The target was a DUF2288 domain-containing protein from Betaproteobacteria.

Target sequence: MNDNLLNDKLNLETARISWNELQPHFARGAAVYVSADLDLIQTARLMADDDAAALGELMKQGRFGVVSEEQAHRFLAANQAMWAVVVAPWVLVQPCTGE

Starting nanobody, numbered sequentially along the chain: EVQLVESGGGVVQPGRSLRLSCAASEFLVLFSGLSWVRQAPGKGLEWIGDIGFIGDLNYNPSLKSLVTISRDDSTNTLYLQMNSLRAEDTAIYYCAKAAKGDIGELSLWGKGTLVTVSS

Here is the predicted structure of the unmutated complex.
Amino acid sequence: MNDNLLNDKLNLETARISWNELQPHFARGAAVYVSADLDLIQTARLMADDDAAALGELMKQGRFGVVSEEQAHRFLAANQAMWAVVVAPWVLVQPCTGE
Amino acid sequence: EVQLVESGGGVVQPGRSLRLSCAASEFLVLFSGLSWVRQAPGKGLEWIGDIGFIGDLNYNPSLKSLVTISRDDSTNTLYLQMNSLRAEDTAIYYCAKAAKGDIGELSLWGKGTLVTVSS
Repeated sequence: MNDNLLNDKLNLETARISWNELQPHFARGAAVYVSADLDLIQTARLMADDDAAALGELMKQGRFGVVSEEQAHRFLAANQAMWAVVVAPWVLVQPCTGE
Repeated sequence: EVQLVESGGGVVQPGRSLRLSCAASEFLVLFSGLSWVRQAPGKGLEWIGDIGFIGDLNYNPSLKSLVTISRDDSTNTLYLQMNSLRAEDTAIYYCAKAAKGDIGELSLWGKGTLVTVSS
């Protein structure tokens, strides 16, 4: 019943933001990477629902996980544009591949 | 199905160090609030410390210099490192999972692992 309302809320709260502005979230451990080929809102839904099996599989594939130091350095060098959505206390970040 | 299983307990001499493990099933340690709690014989529960949802660490001030909490996302395991063990550290050690969004409300407990510090 409430599943569509959560997806609509997450979609409305998605922001386009540069990596430079996301660095404070990375520094405190709250930035979570989502691969550009994934549906960000559906991934945020998995996170909000604590779907460990689905998230675990994405992590094994390298498509989801806490932003690493190596990733952060690459994003900083490119000043990577990111889609971001908050699933408190985390901020999910996904590289923009064009708008 | 959702479980926590502690291990690494046993008999250890005073002054030694010991690392306890807490293996999680069907939830991700990396995105969970988790606590270590112990109970000495005939005593109540004593909170040791926790790791929050974004990895923030908090410790019981009386134990802070003797313990370290960490986690490993590749093995989905929480750890408790204890140093300079004393007889008073003899206890059953539990790990526990916080309710979603509330580090202070522990909703899932492991069975515990016994640590005995004895000569």

Nothing was measured in a lab, so every structure and outcome here is a computed prediction.

## Round 1: E26W

Glu26, in the binder's CDR1, only grazed the target's Ala52. Replacing it with tryptophan was predicted to weaken binding, so the starting design remained the baseline.

Trp26 brushed the target's Asp50 and Ala52 without settling against either, and the binder's Phe53 lost its backbone hydrogen bond to target Trp90. The large ring apparently gained little for itself and may have shifted how the binder sat.

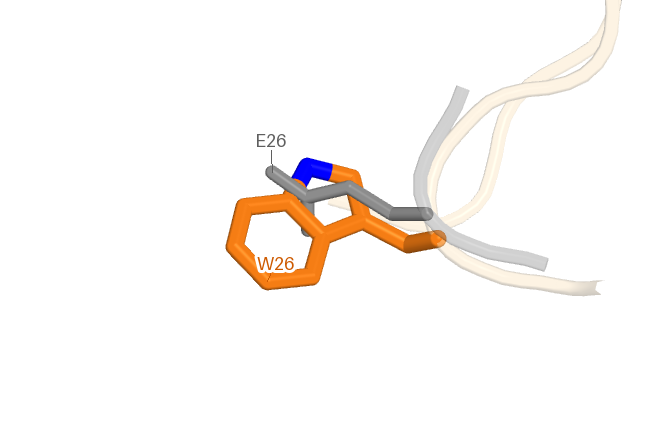
E26W, with the old side chain in gray and the new one in orange; target residues, blue in these close-ups, were too distant to draw here. In every panel, a dashed line is a polar contact in that particular model; the text follows the consensus of the predictions, so the two can differ.

## Round 2: F27Y

Next door, the binder's Phe27 also had only a glancing contact with target Ala52. With tyrosine in its place, predicted binding weakened sharply.

The variant could not be placed on the target with confidence, leaving no reliable contacts to inspect. Tyrosine adds just a hydroxyl, so the position may dislike polar groups, perhaps because it helps shape CDR1.

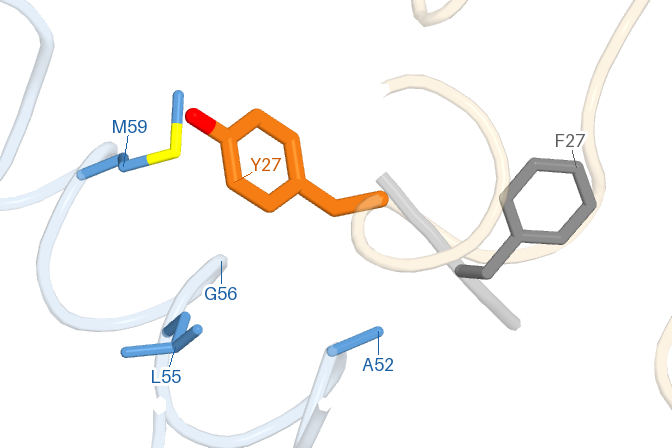
F27Y laid onto the earlier design's pose, with target residues Ala52, Leu55, Gly56 and Met59.

## Round 3: F53N

Phe53 in CDR2 rested against the target's Pro89 and Trp90 and made a backbone hydrogen bond to the latter. An asparagine replacement was predicted to weaken binding.

Asn53 kept both neighbours and the hydrogen bond, so the contacts alone did not explain the drop. Most likely a small amide covered the proline and indole rings less well than a phenyl ring had.

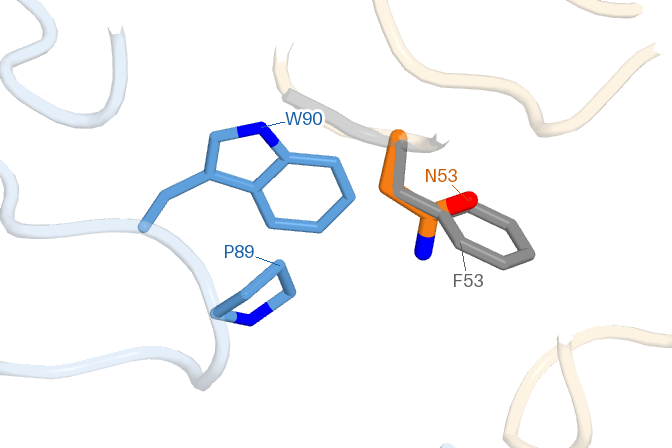
F53N beside the target's Pro89 and Trp90.

## Round 4: F27R

This replacement put arginine in place of the binder's Phe27, which lay just within reach of target Ala52. Binding was predicted to be much weaker.

No dependable bound arrangement emerged. As with tyrosine, a polar group had entered a nonpolar position, this time with a charge. Evidently a residue could matter a great deal while making little direct contact.

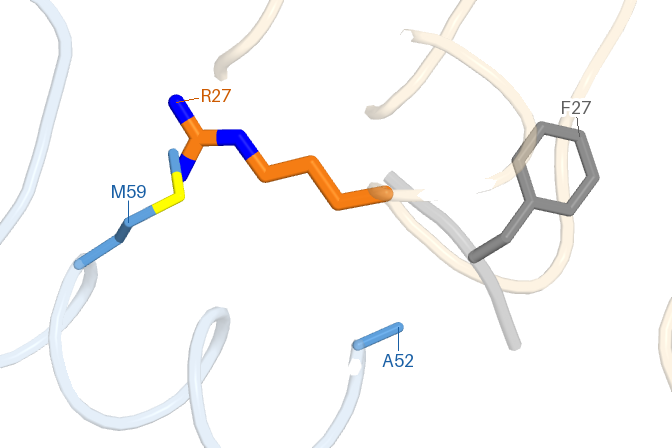
F27R superimposed on the earlier design's pose, near the target's Ala52 and Met59.

## Round 5: F31I

Phe31 in CDR1 sat among the target's Val32, Met47, Phe64, Val66 and Trp90. Changing it to isoleucine was predicted to weaken binding severely.

The modelled complex was too uncertain to assign new contacts. Isoleucine is hydrophobic, but it is shorter and branches next to the backbone, so it probably could not fill this pocket as the flat ring had.

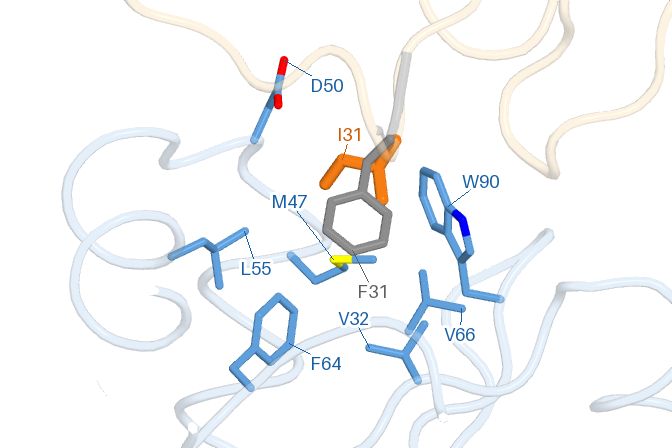
F31I laid onto the earlier design's pose, among target residues including Val32, Met47, Phe64, Val66 and Trp90.

## Round 6: I54E

In CDR2, Ile54 leaned on the target's Ala30 and Pro89 and was exchanged for glutamate. The prediction was a large loss of binding strength.

The binder's placement became unreliable. Alanine and proline side chains offer a carboxylate no hydrogen bond partner, so the likely problem was the cost of pulling a charge out of water against a nonpolar patch.

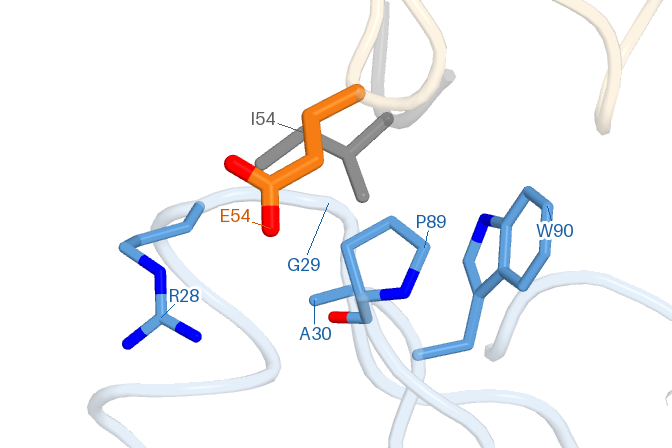
I54E with the target's Arg28, Gly29, Ala30, Pro89 and Trp90.

## Round 7: I54M

Methionine was then tried in place of the binder's Ile54, at the same contact with target Ala30 and Pro89. It too was predicted to weaken binding, though less than glutamate.

Met54 kept those contacts and also reached target Trp90, but the backbone hydrogen bond from the binder's Phe53 to that tryptophan disappeared. Staying nonpolar seemed to limit the damage, while the longer chain may have nudged CDR2 out of position.

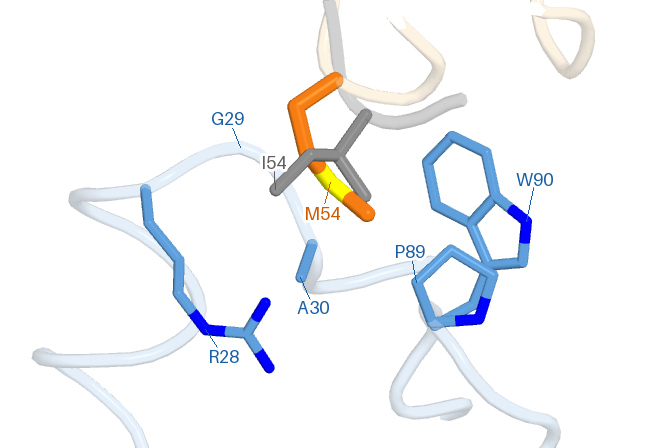
I54M near target residues Arg28, Gly29, Ala30, Pro89 and Trp90.

## Round 8: F31M

The binder's Phe31, enclosed by target Val32, Met47, Phe64, Val66 and Trp90, was replaced with methionine. Predicted binding fell far below the baseline.

There was no trustworthy pose to examine. Methionine can bend to suit many pockets, so this result, alongside isoleucine, suggested that the site needed phenylalanine's particular shape as well as its hydrophobicity.

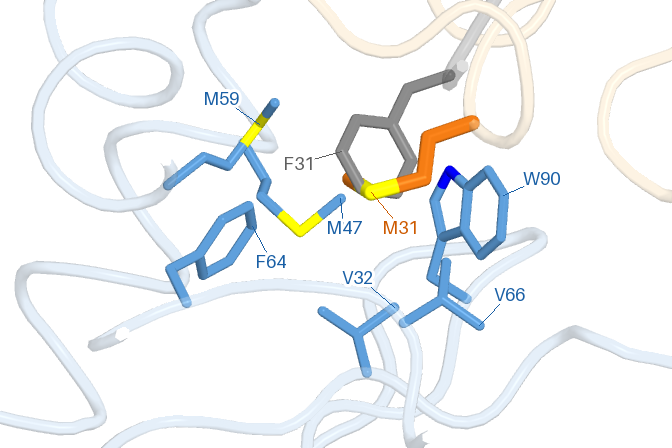
F31M surrounded by the target's Val32, Met47, Met59, Phe64, Val66 and Trp90.

## Round 9: L28A

Leu28 in CDR1 lay against Ala52 and Leu55 on a target helix. Trimming it to alanine was predicted to weaken binding greatly.

Where the variant would sit was unclear. A lone methyl group presumably fell short of the helix surface that leucine had covered, removing a hydrophobic anchor.

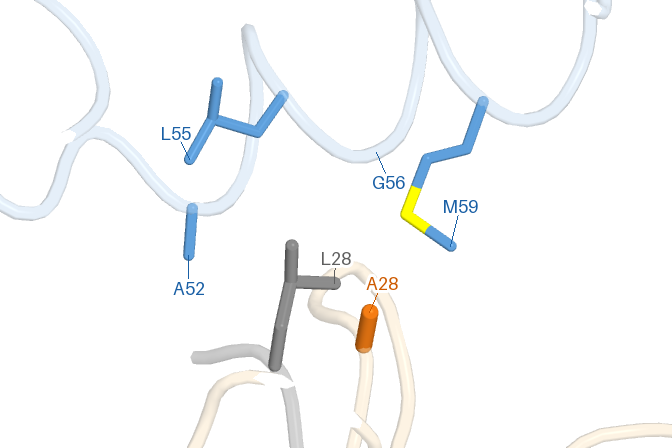
L28A facing the target's Ala52, Leu55, Gly56 and Met59.

## Round 10: I54R

Arginine took the place of the binder's Ile54, the side chain touching target Ala30 and Pro89. This was predicted to weaken binding by a wide margin.

Again the complex could not be modelled confidently. Both charges had now fared worse than methionine, which pointed to a need for a compact nonpolar side chain. Repulsion from the target's nearby Arg28 may have added to the cost.

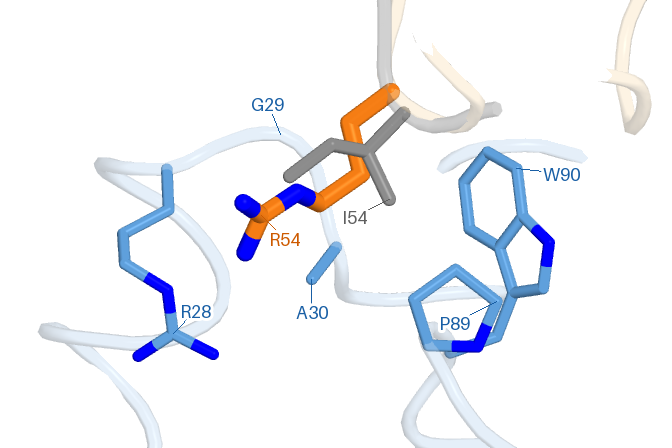
I54R alongside the target's Arg28, Gly29, Ala30, Pro89 and Trp90.

## Round 11: K100M

Lys100 in CDR3 donated a hydrogen bond to the backbone of target Ala48. Replacing it with methionine left predicted binding essentially unchanged, and the baseline kept its lysine.

Met100 gave up the hydrogen bond and lay against target Trp90 instead. The new nonpolar contact seemed roughly to pay for the lost polar one.

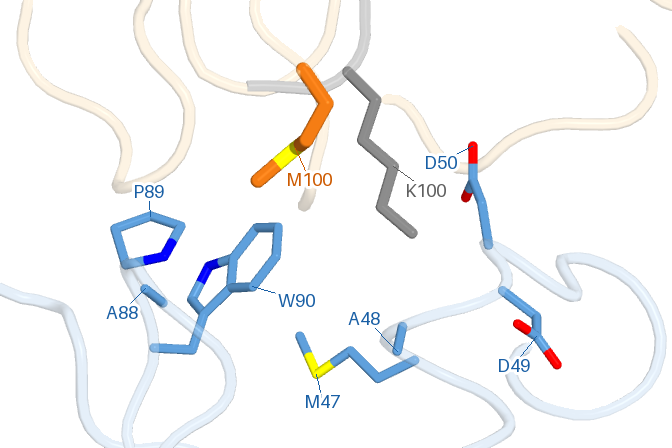
K100M with target residues including Met47, Ala48, Asp49, Asp50 and Trp90.

## Round 12: L28F

The binder's Leu28, seated on target Ala52 and Leu55, was enlarged to phenylalanine. Much weaker binding was predicted.

The pose was too doubtful to show what the ring touched. Since alanine had also done poorly, the helix surface probably called for a close size match, with phenylalanine too bulky or rigid to fit.

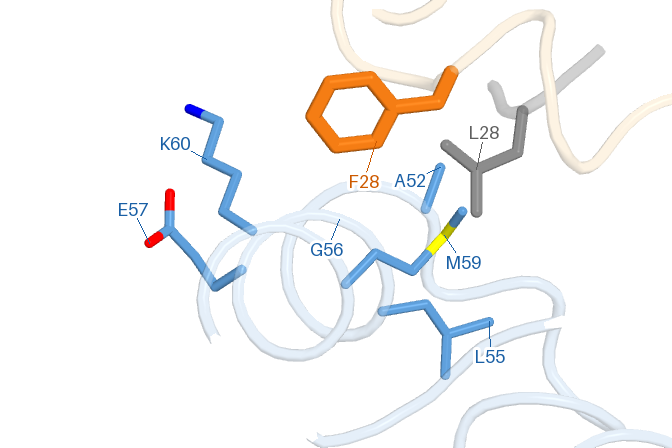
L28F next to target residues including Ala52, Leu55, Gly56 and Met59.

## Round 13: K97H

At the base of CDR3, Lys97 made marginal contact with the target's Asp50. A histidine replacement was predicted to weaken binding drastically.

No convincing complex was obtained, and such a faint original contact hardly explained the size of the effect. Histidine is shorter and mostly uncharged, so it may have lost an attraction to that aspartate or disturbed the shape of CDR3.

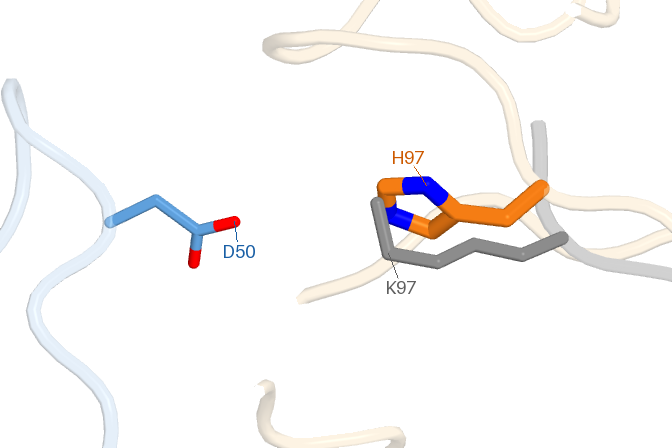
K97H and the target's Asp50.

## Round 14: K100R

The binder's Lys100, hydrogen bonded to the backbone of target Ala48, was changed to arginine. This replacement was predicted to strengthen binding, and the variant became the new baseline.

Arg100 donated a hydrogen bond to the backbone of target Met47 and also rested on target Trp90. Lysine had offered a hydrogen bond and methionine the tryptophan contact. Arginine, with its long stem and flat guanidinium group, probably gained by supplying both.

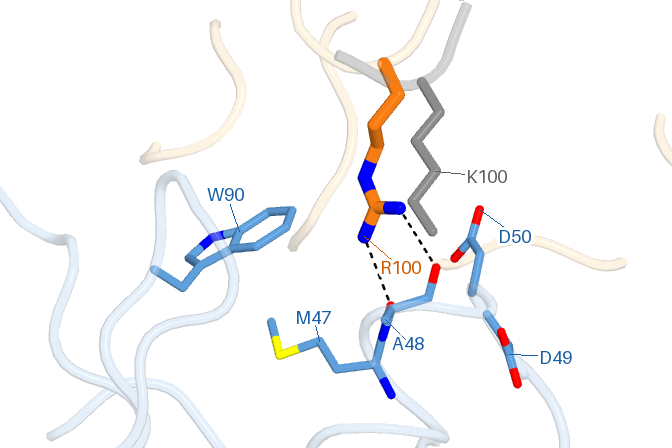
K100R among the target's Met47, Ala48, Asp49, Asp50 and Trp90.

## Round 15: F31Y

With K100R carried forward, tyrosine replaced the binder's Phe31 in the pocket formed by target Val32, Met47, Phe64, Val66 and Trp90. Binding was predicted to weaken steeply against the new baseline.

The variant had no well-defined position on the target. Because the ring was preserved, the likely culprit was the hydroxyl, which would need both room and a hydrogen bond partner in a largely nonpolar cavity.

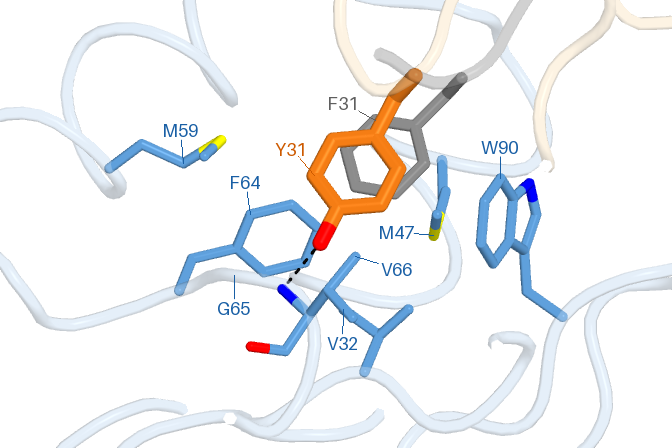
F31Y with target residues including Val32, Met47, Phe64, Val66 and Trp90.

## Round 16: F27M

On the same baseline, methionine replaced the binder's Phe27, which only skimmed target Ala52. Predicted binding strengthened, and the replacement was kept.

Met27 still only skimmed that alanine, but contacts changed elsewhere. The binder's Leu28 now reached target Met59, and its Phe53 regained the contact with target Pro89 seen in the starting design. The benefit was therefore probably indirect: a flexible side chain without the polar groups of tyrosine or arginine may have let the loops settle more closely.

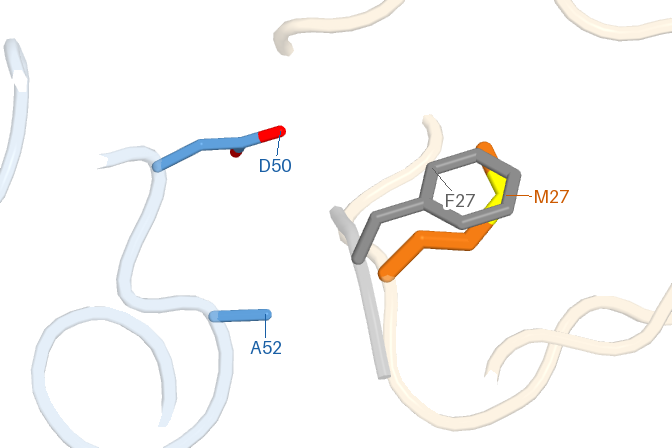
F27M near the target's Asp50 and Ala52.

## The best design and what the target wanted

The best design combined F27M and K100R. It was predicted to bind more strongly than the starting nanobody, with moderate confidence in the modelled interface.

Final sequence: EVQLVESGGGVVQPGRSLRLSCAASEMLVLFSGLSWVRQAPGKGLEWIGDIGFIGDLNYNPSLKSLVTISRDDSTNTLYLQMNSLRAEDTAIYYCAKAARGDIGELSLWGKGTLVTVSS

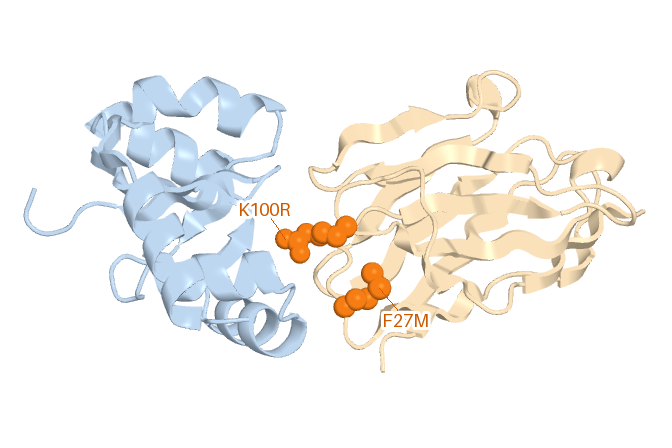
The whole final complex, with the target in pale blue, the binder in pale orange and its changed side chains, Met27 and Arg100, as orange spheres.

The predictions favored a closely fitted, mostly hydrophobic interface. In CDR1, that meant Phe31 in the target pocket of Val32, Met47, Phe64, Val66 and Trp90, and Leu28 against the target's Ala52, Leu55 and Met59. The binder's Leu30 touched target Val66 but was never varied. In CDR2, they favored an aromatic Phe53 on target Pro89 and Trp90, with its backbone hydrogen bond intact, and a compact, nonpolar Ile54 against target Ala30 and Pro89.

The predicted gains came around that core, from arginine at binder position 100, which paired a hydrogen bond with packing, and from a flexible, nonpolar methionine at 27. The predictions argued against resizing the binder's Leu28, exchanging Phe31 even for close relatives, putting polar groups at 27 or 53, or placing either charge at 54. They also preferred the original Glu26 to tryptophan and Lys97 to histidine, although both residues made only light contact with the target.